Q: What surface of the target does this binder cover?

A: The target is a MIP18 family-like domain-containing protein. The binder covers a patch made mostly of loops, with exposed prolines and other nonpolar side chains among a few charged ones. All structures and binding changes discussed here are computed, not measured.

Q: The target sequence is: MPTVEEVRENLKEVLDPELHLSIVDLGLLYGVDVAGEQNEHVTVTMTLTSPMCPVGPQFRKEVLEKVEAMEGVKTAKVDVTFTPPWDPREMASDDVKMMLGIW

The starting minibinder, 69 residues with two helices joined by a long loop, is: GLSRRAQLRRALRIFRRLRAMFDGDDYAEEYAGTDDYPGGTEADFEAAAAEYRRRFSAFIDRLERELRR

The predicted pose of the binder on its target:
């Protein structure tokens, strides 16, 4: 029975395939929705560093499997969107912006 | 530090690659409207593409300036 915060914490260890930094710290996780009386239905909304990323579909499946493996999850869905486009100046953590030189 | 400069060089190479992906004529046709990206259509991708190109160019310029120090 994961909370939104528990799902987010679980995803912190997932690294973006282009930058090899946490998708949470990069700001690629746009939202988490949990539903059902026991929070057993999880929907993750996320983006990628670019819609042109050639491994995007495989990475989406990696995230899906990570969420499906959480205790209490019966169904999971990962929606990838490029609206709004990723903007790391607004969305990434301060540490990530310093590491990438985009502050 | 040495690790920081190496990190910034790697970021520059990555952003250059990401930016170059928009140099082709058929990128929208390759990615739009697939089941892998159900929230993205050709129209949504086209509307966002100018923002991606502009943002990646700005990141590249910033990183180039940092690395010229």
């Amino acid at each position: 029975m994961p909370t939104v915060e528990e799902v987010r914490e679980n995803l912190k260890e997932v690294l973006d395939p282009e930058l090899h930094l946490s998708i949470v710290d990069l700001g690629l996780l746009y939202g988490v929705d949990v539903a059902g009386e026991q929070n057993e239905h999880v929907t993750v909304t996320m983006t990628l560093t670019s819609p042109m990323c050639p491994v995007g579909p495989q990475f989406r499946k990696e995230v899906l499997e990570k969420v499906e493996a959480m205790e209490g999850v019966k169904t999971a869905k990962v929606d990838v969107t490029f609206t709004p486009p990723w903007d790391p100046r607004e969305m990434a953590s301060d540490d990530v912006k310093m590491m990438l030189g985009i502050w | 530090g040495l690790s920081r400069r190496a990190q910034l060089r790697r970021a520059l190479r990555i952003f250059r690659r990401l930016r170059a992906m928009f140099d082709g004529d058929d990128y929208a046709e390759e990615y739009a409207g697939t089941d892998d990206y159900p929230g993205g259509t050709e129209a949504d991708f086209e509307a966002a593409a100018a923002e991606y190109r502009r943002r990646f160019s700005a990141f590249i310029d910033r990183l180039e300036r940092e690395l010229r120090r």

Does F59E improve binding to the target?

A: Yes, it is predicted to. In the binder's second helix, Phe59 lies against target Pro88, Arg89 and Ile102. Glutamate trades those contacts for a salt bridge to Arg89, which probably suits this charged spot better. This candidate becomes the working design.

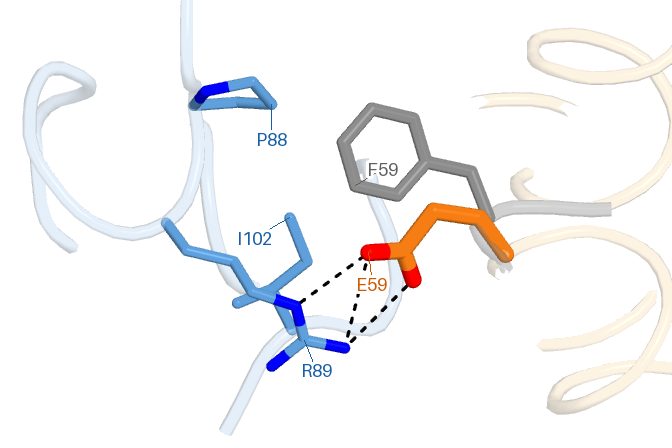
F59E beside target Pro88, Arg89 and Ile102, with the old side chain gray, the new one orange and target residues blue. Only one of the repeated predictions is pictured each time, with dashes for its possible hydrogen bonds; some don't hold up in repeat predictions, and the text doesn't count them.

Q: Suppose F45I is introduced. What happens to binding?

A: Probably little change. In the second helix, Phe45 touches target Phe82, while isoleucine touches target Pro51. One nonpolar contact seems to substitute for another, and the working design stays.

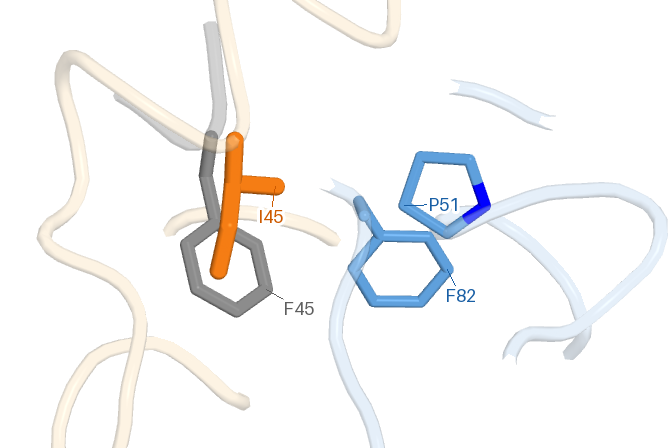
F45I with target Pro51 and Phe82.

Q: With D35R/A49E, does the binder become less sticky?

A: No, it is modelled as about equally sticky. Binder Asp35 in the loop and Ala49 in the second helix only graze target Arg60 and Pro51, respectively, and neither replacement finds a steady partner. Neither is kept.

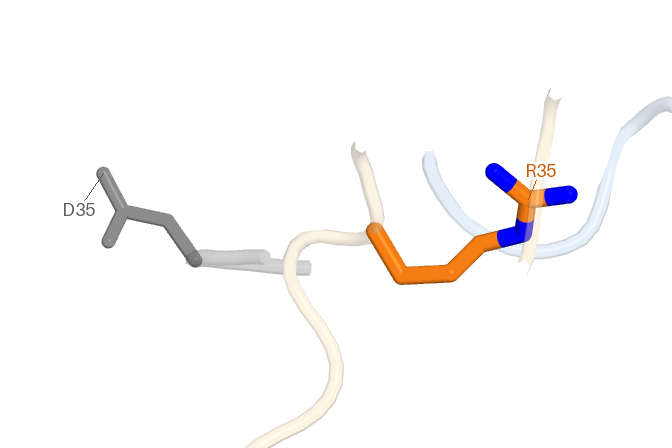
D35R, with the old binder laid onto the new pose and no target residue close enough to draw.

Q: If the working design acquires F22L, which way does binding move?

A: Upward, most likely. This first-helix position shifts its contact from target Met52 to Pro51, and binder Arg55 gains a hydrogen bond to the backbone of target Pro85. The smaller leucine may let the binder settle better against these loops. F22L is carried forward.

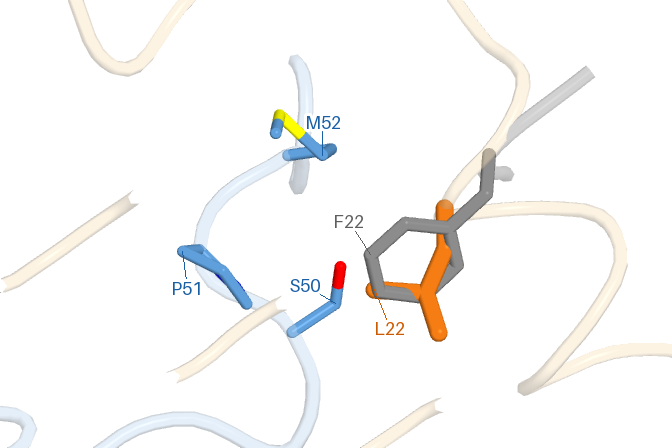
F22L with target Ser50, Pro51 and Met52.

Q: Is Y31V/P38K a help, a hindrance or neither?

A: Neither, by prediction. In the binder's loop, valine loses most of Tyr31's contact with target Pro57. Lys38 keeps proline's contact with target Asp79 and adds a backbone hydrogen bond to target Val80, but sits near the like charge of target Lys77. Gains and losses may cancel, and the pair is left out.

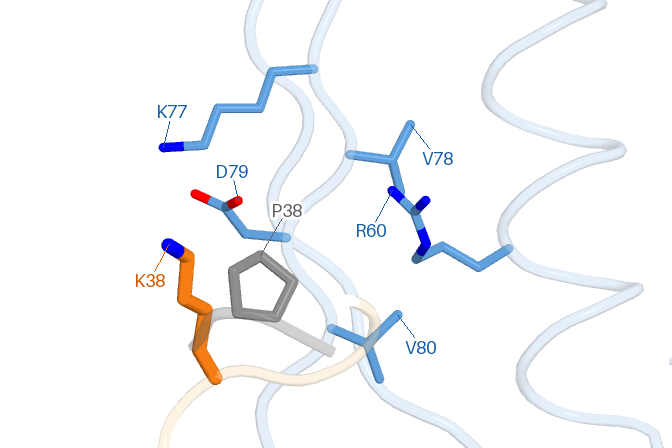
P38K with target Arg60, Lys77, Asp79 and Val80.

Q: Does Q7L/E59V improve binding?

A: No, predicted binding is far worse. Binder position 7, in the first helix, only brushes target Met99 with either side chain. Val59 gives up the salt bridge to target Arg89 and hardly reaches the surface. That is the likelier cause, though the swaps are not separated.

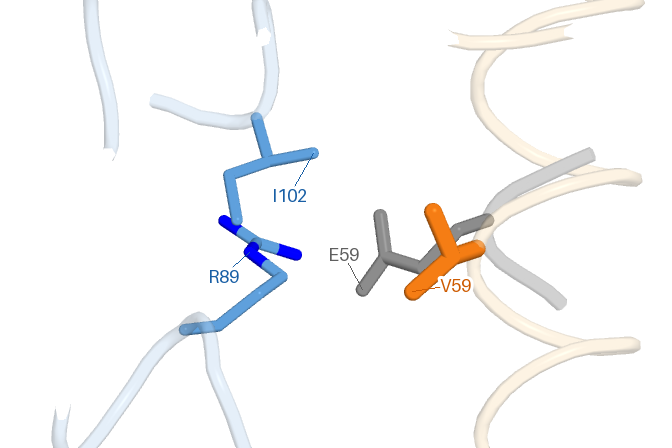
E59V with target Arg89 and Ile102.

Q: Suppose F56Y goes in. What happens?

A: Binding probably changes little. This second-helix ring stays against target Trp86, and the new hydroxyl hydrogen-bonds to the backbone of target Thr49. The bond may only repay the cost of taking the hydroxyl out of water. Phe56 stays.

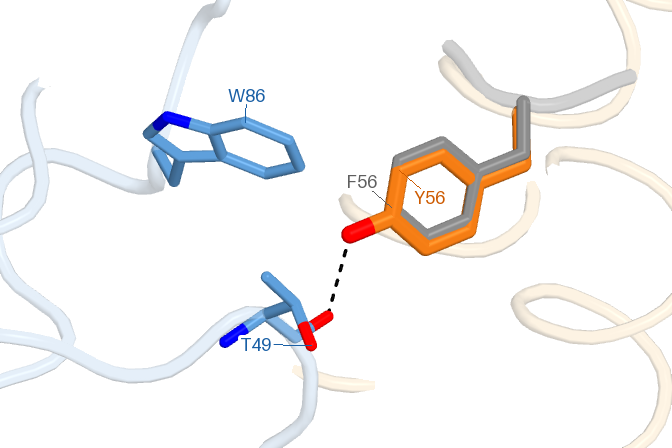
F56Y with target Thr49 and Trp86.

Q: Does A48M make the binder less sticky?

A: No, it is expected to be about as sticky. In the second helix, methionine keeps alanine's contact with target Phe82 and also reaches target Pro51. However, binder Tyr52 loses its hydrogen bond to the backbone of target Leu48, which may offset the gain. Ala48 stays.

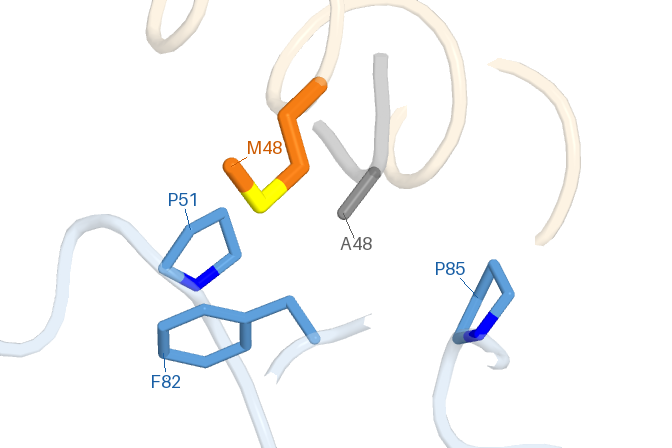
A48M with target Pro51, Phe82 and Pro85.

Q: With M21Y/E59Y, which way does binding move?

A: Downward, in the prediction. In the first helix, Met21 nestles among target Glu18, Ser50, Met52 and Cys53. Tyrosine leaves the last three, hydrogen-bonding to Glu18 and touching target Pro54. Binder Tyr59 exchanges the salt bridge for contacts like those of the original phenylalanine. Either swap could contribute.

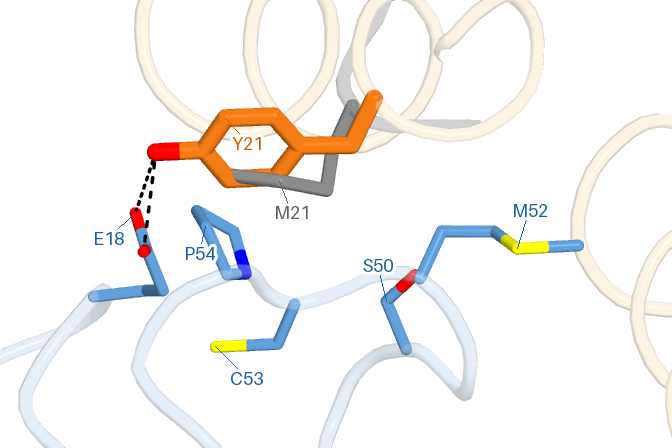
M21Y with target Glu18, Ser50, Met52, Cys53 and Pro54.

Q: What is the verdict on F15H/G40V: help, hindrance or neither?

A: A large predicted help. In the first helix, histidine rests against target Leu100, as phenylalanine does. In the loop, Gly40 scarcely reaches target Val80, whereas valine offers a nonpolar side chain to target Phe82. Binder Tyr31 also gains a hydrogen bond to the backbone of target Pro54. The credit cannot be divided, and both swaps join the working design.

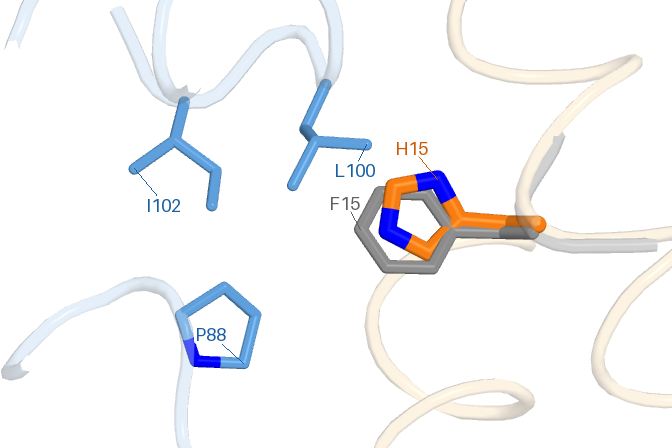
F15H with target Pro88, Leu100 and Ile102.

Q: Does L63I improve binding?

A: No, computed binding worsens. Either side chain in this second-helix position only skims target Leu100, so local contacts do not explain it. Farther away, binder Tyr31 loses its bond to target Pro54.

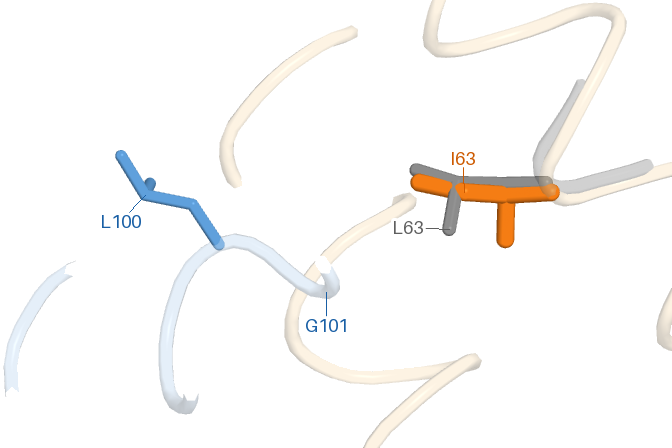
L63I with target Leu100 and Gly101.

Q: Suppose the binder takes D26W/F56Y. What follows?

A: Binding probably weakens. Trp26 in the loop touches target Met52, as aspartate does, and Tyr56 again bonds to target Thr49. But binder Tyr27 loses target Met52 and Pro54, and binder Tyr31 loses its hydrogen bond. Since F56Y alone is neutral in an earlier design, crowding by the tryptophan is the stronger suspect.

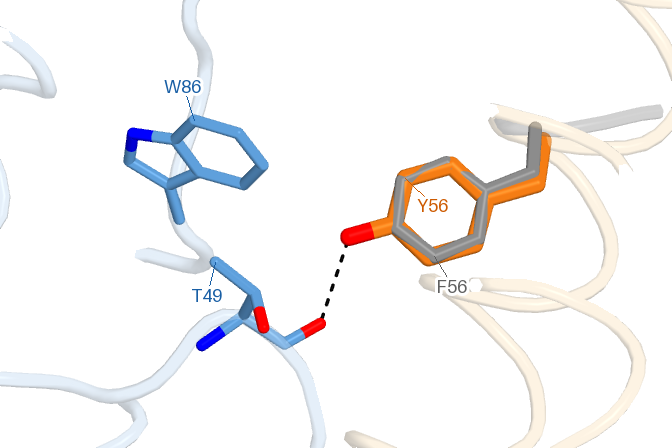
F56Y with target Thr49 and Trp86.

Q: With L18Y/D36L, is the binder less sticky?

A: Yes, far less, as modelled. In the first helix, Tyr18 keeps leucine's contact with target Leu19 and adds target Thr49 and Ser50, but binder Met21 loses target Ser50 and Cys53. In the loop, Leu36 still touches target Pro57 but cannot make aspartate's salt bridge to target Arg60. Both crowding and the lost charge may matter.

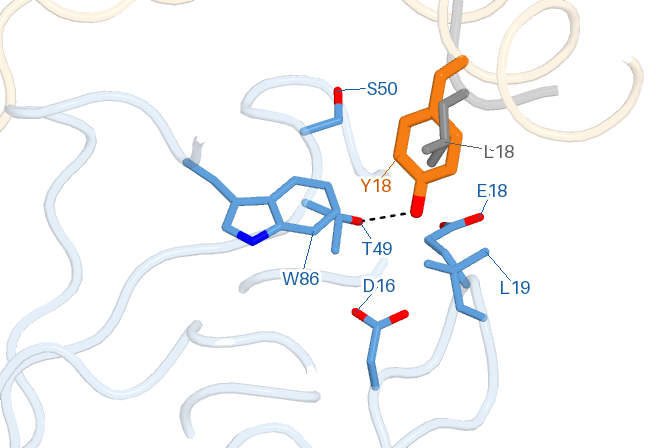
L18Y with target residues including Leu19, Thr49 and Ser50.

Q: If the working design acquires I14E/E51K, where does binding go?

A: Steeply downward, most likely. Binder Ile14, in the first helix, lies against target Leu19 and Leu100, and Glu51, in the second, against target Pro85. The candidate cannot be placed reliably, so its contacts are unknown. A charge between two leucines is plausibly costly, but the reversal at 51 may contribute.

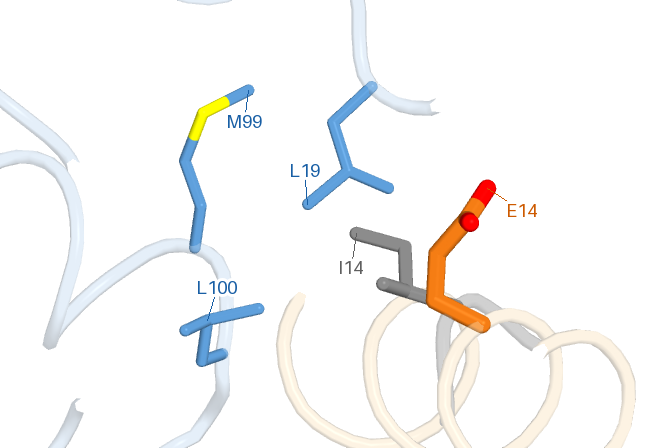
I14E laid onto the earlier design's pose, with target Leu19, Met99 and Leu100.

Q: Is E46R a help, a hindrance or neither?

A: Neither, really, in the prediction. This second-helix position has no lasting target contact with either charge. Glu46 stays.

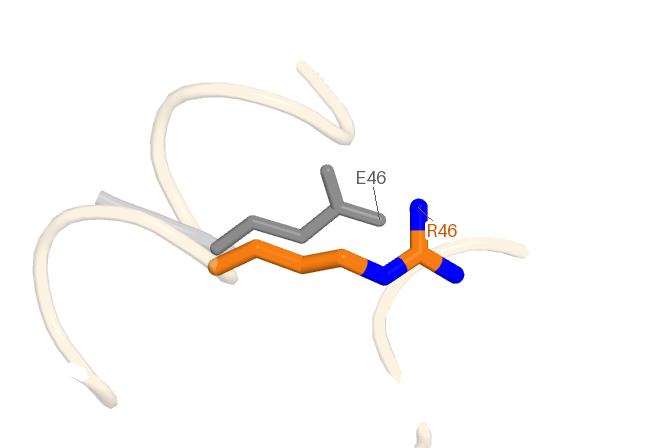
E46R, with no target residue close enough to draw.

Q: Does Y27F/Y31V improve binding?

A: No, it is predicted to weaken it. In the binder's loop, Phe27 keeps target Met52 and Pro54 and adds Cys53, but Val31 loses both target Pro57 and the bond to Pro54. Y31V may be tolerated in its earlier pairing because that working design lacks this bond, though neither candidate isolates the swap.

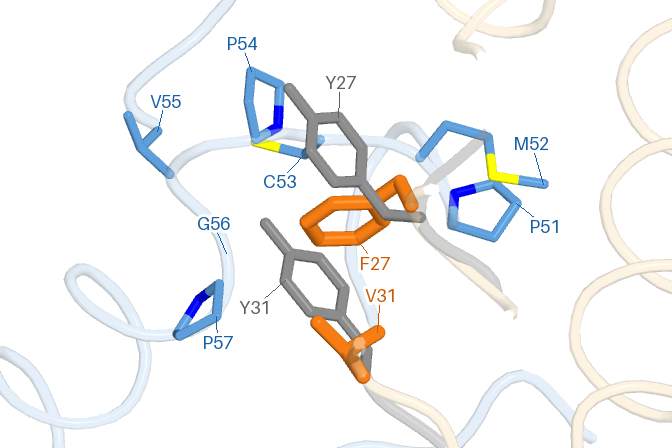
Y27F/Y31V with the target stretch from Pro51 to Pro57.

Q: Suppose R10Y is introduced. What happens?

A: Binding probably weakens greatly. Both side chains reach target Met99 from the first helix, so that contact does not explain the drop. Elsewhere, binder Tyr37 loses target Leu48 and binder Ala48 loses target Pro51, suggesting a wider shift in fit.

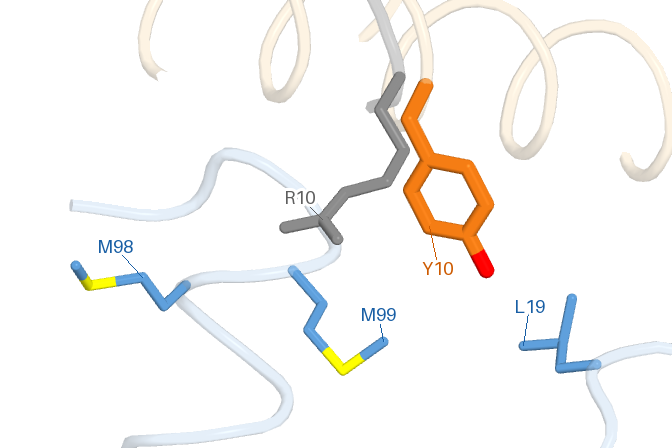
R10Y with target Leu19, Met98 and Met99.

Q: Does M21Y alone make the binder less sticky?

A: Yes, by prediction. Tyrosine gains a hydrogen bond to target Glu18 and keeps target Pro54, but abandons Ser50, Met52 and Cys53. Flexible methionine seems to follow this target loop better than a rigid ring.

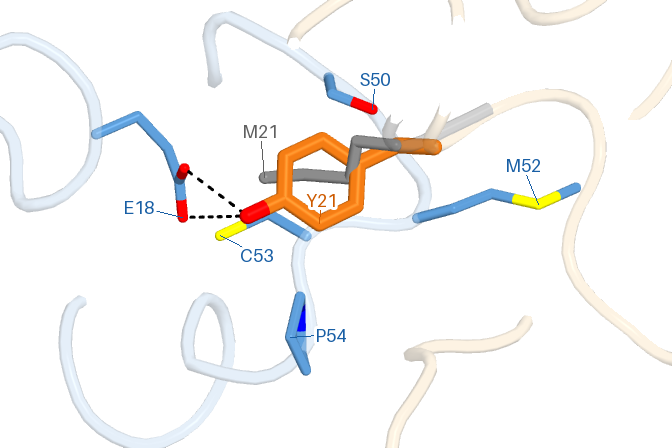
M21Y with target Glu18, Ser50, Met52, Cys53 and Pro54.

Q: Which design ranks highest overall?

A: The one carrying F15H/F22L/G40V/E59 in place of the starting residues, reached through F59E, F22L and F15H/G40V. It is predicted to bind far better than the start, with a confidently modelled interface. Its sequence is: GLSRRAQLRRALRIHRRLRAMLDGDDYAEEYAGTDDYPGVTEADFEAAAAEYRRRFSAEIDRLERELRR

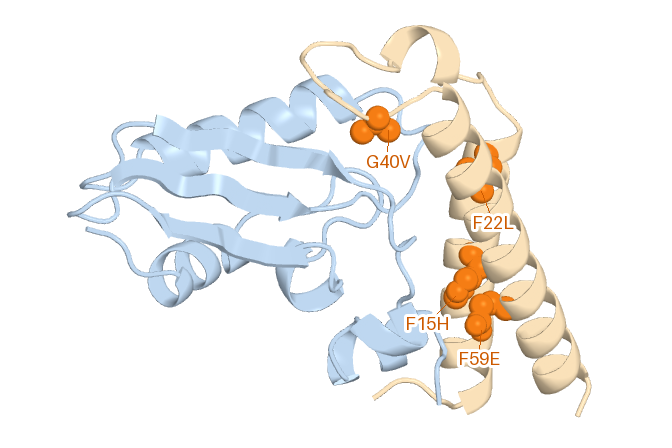
The whole final complex, with the target pale blue, the binder pale orange and side chains that differ from the start as orange spheres.

Q: What does this target want from a binder?

A: The predictions favor a fitted nonpolar center. On the first helix, that means Ile14 against target Leu19 and Leu100, with flexible Met21 and compact Leu22 along the target loop around Pro51. His15 and Val40 are favored as a pair, the valine joining binder Tyr37 and Phe45 around target Phe82. Binder Tyr31, Tyr52 and Arg55 hydrogen-bond to the target's backbone, while acidic side chains at binder positions 36 and 59 meet target Arg60 and Arg89.

The predictions disfavor tyrosine at binder positions 10 and 21 and isoleucine at 63. Less certainly, since the swaps come in pairs, they disfavor large rings at 18 or 26, a charge at 14, and losing either of those acids. An added hydrogen bond or contact alone is no assurance of better predicted binding.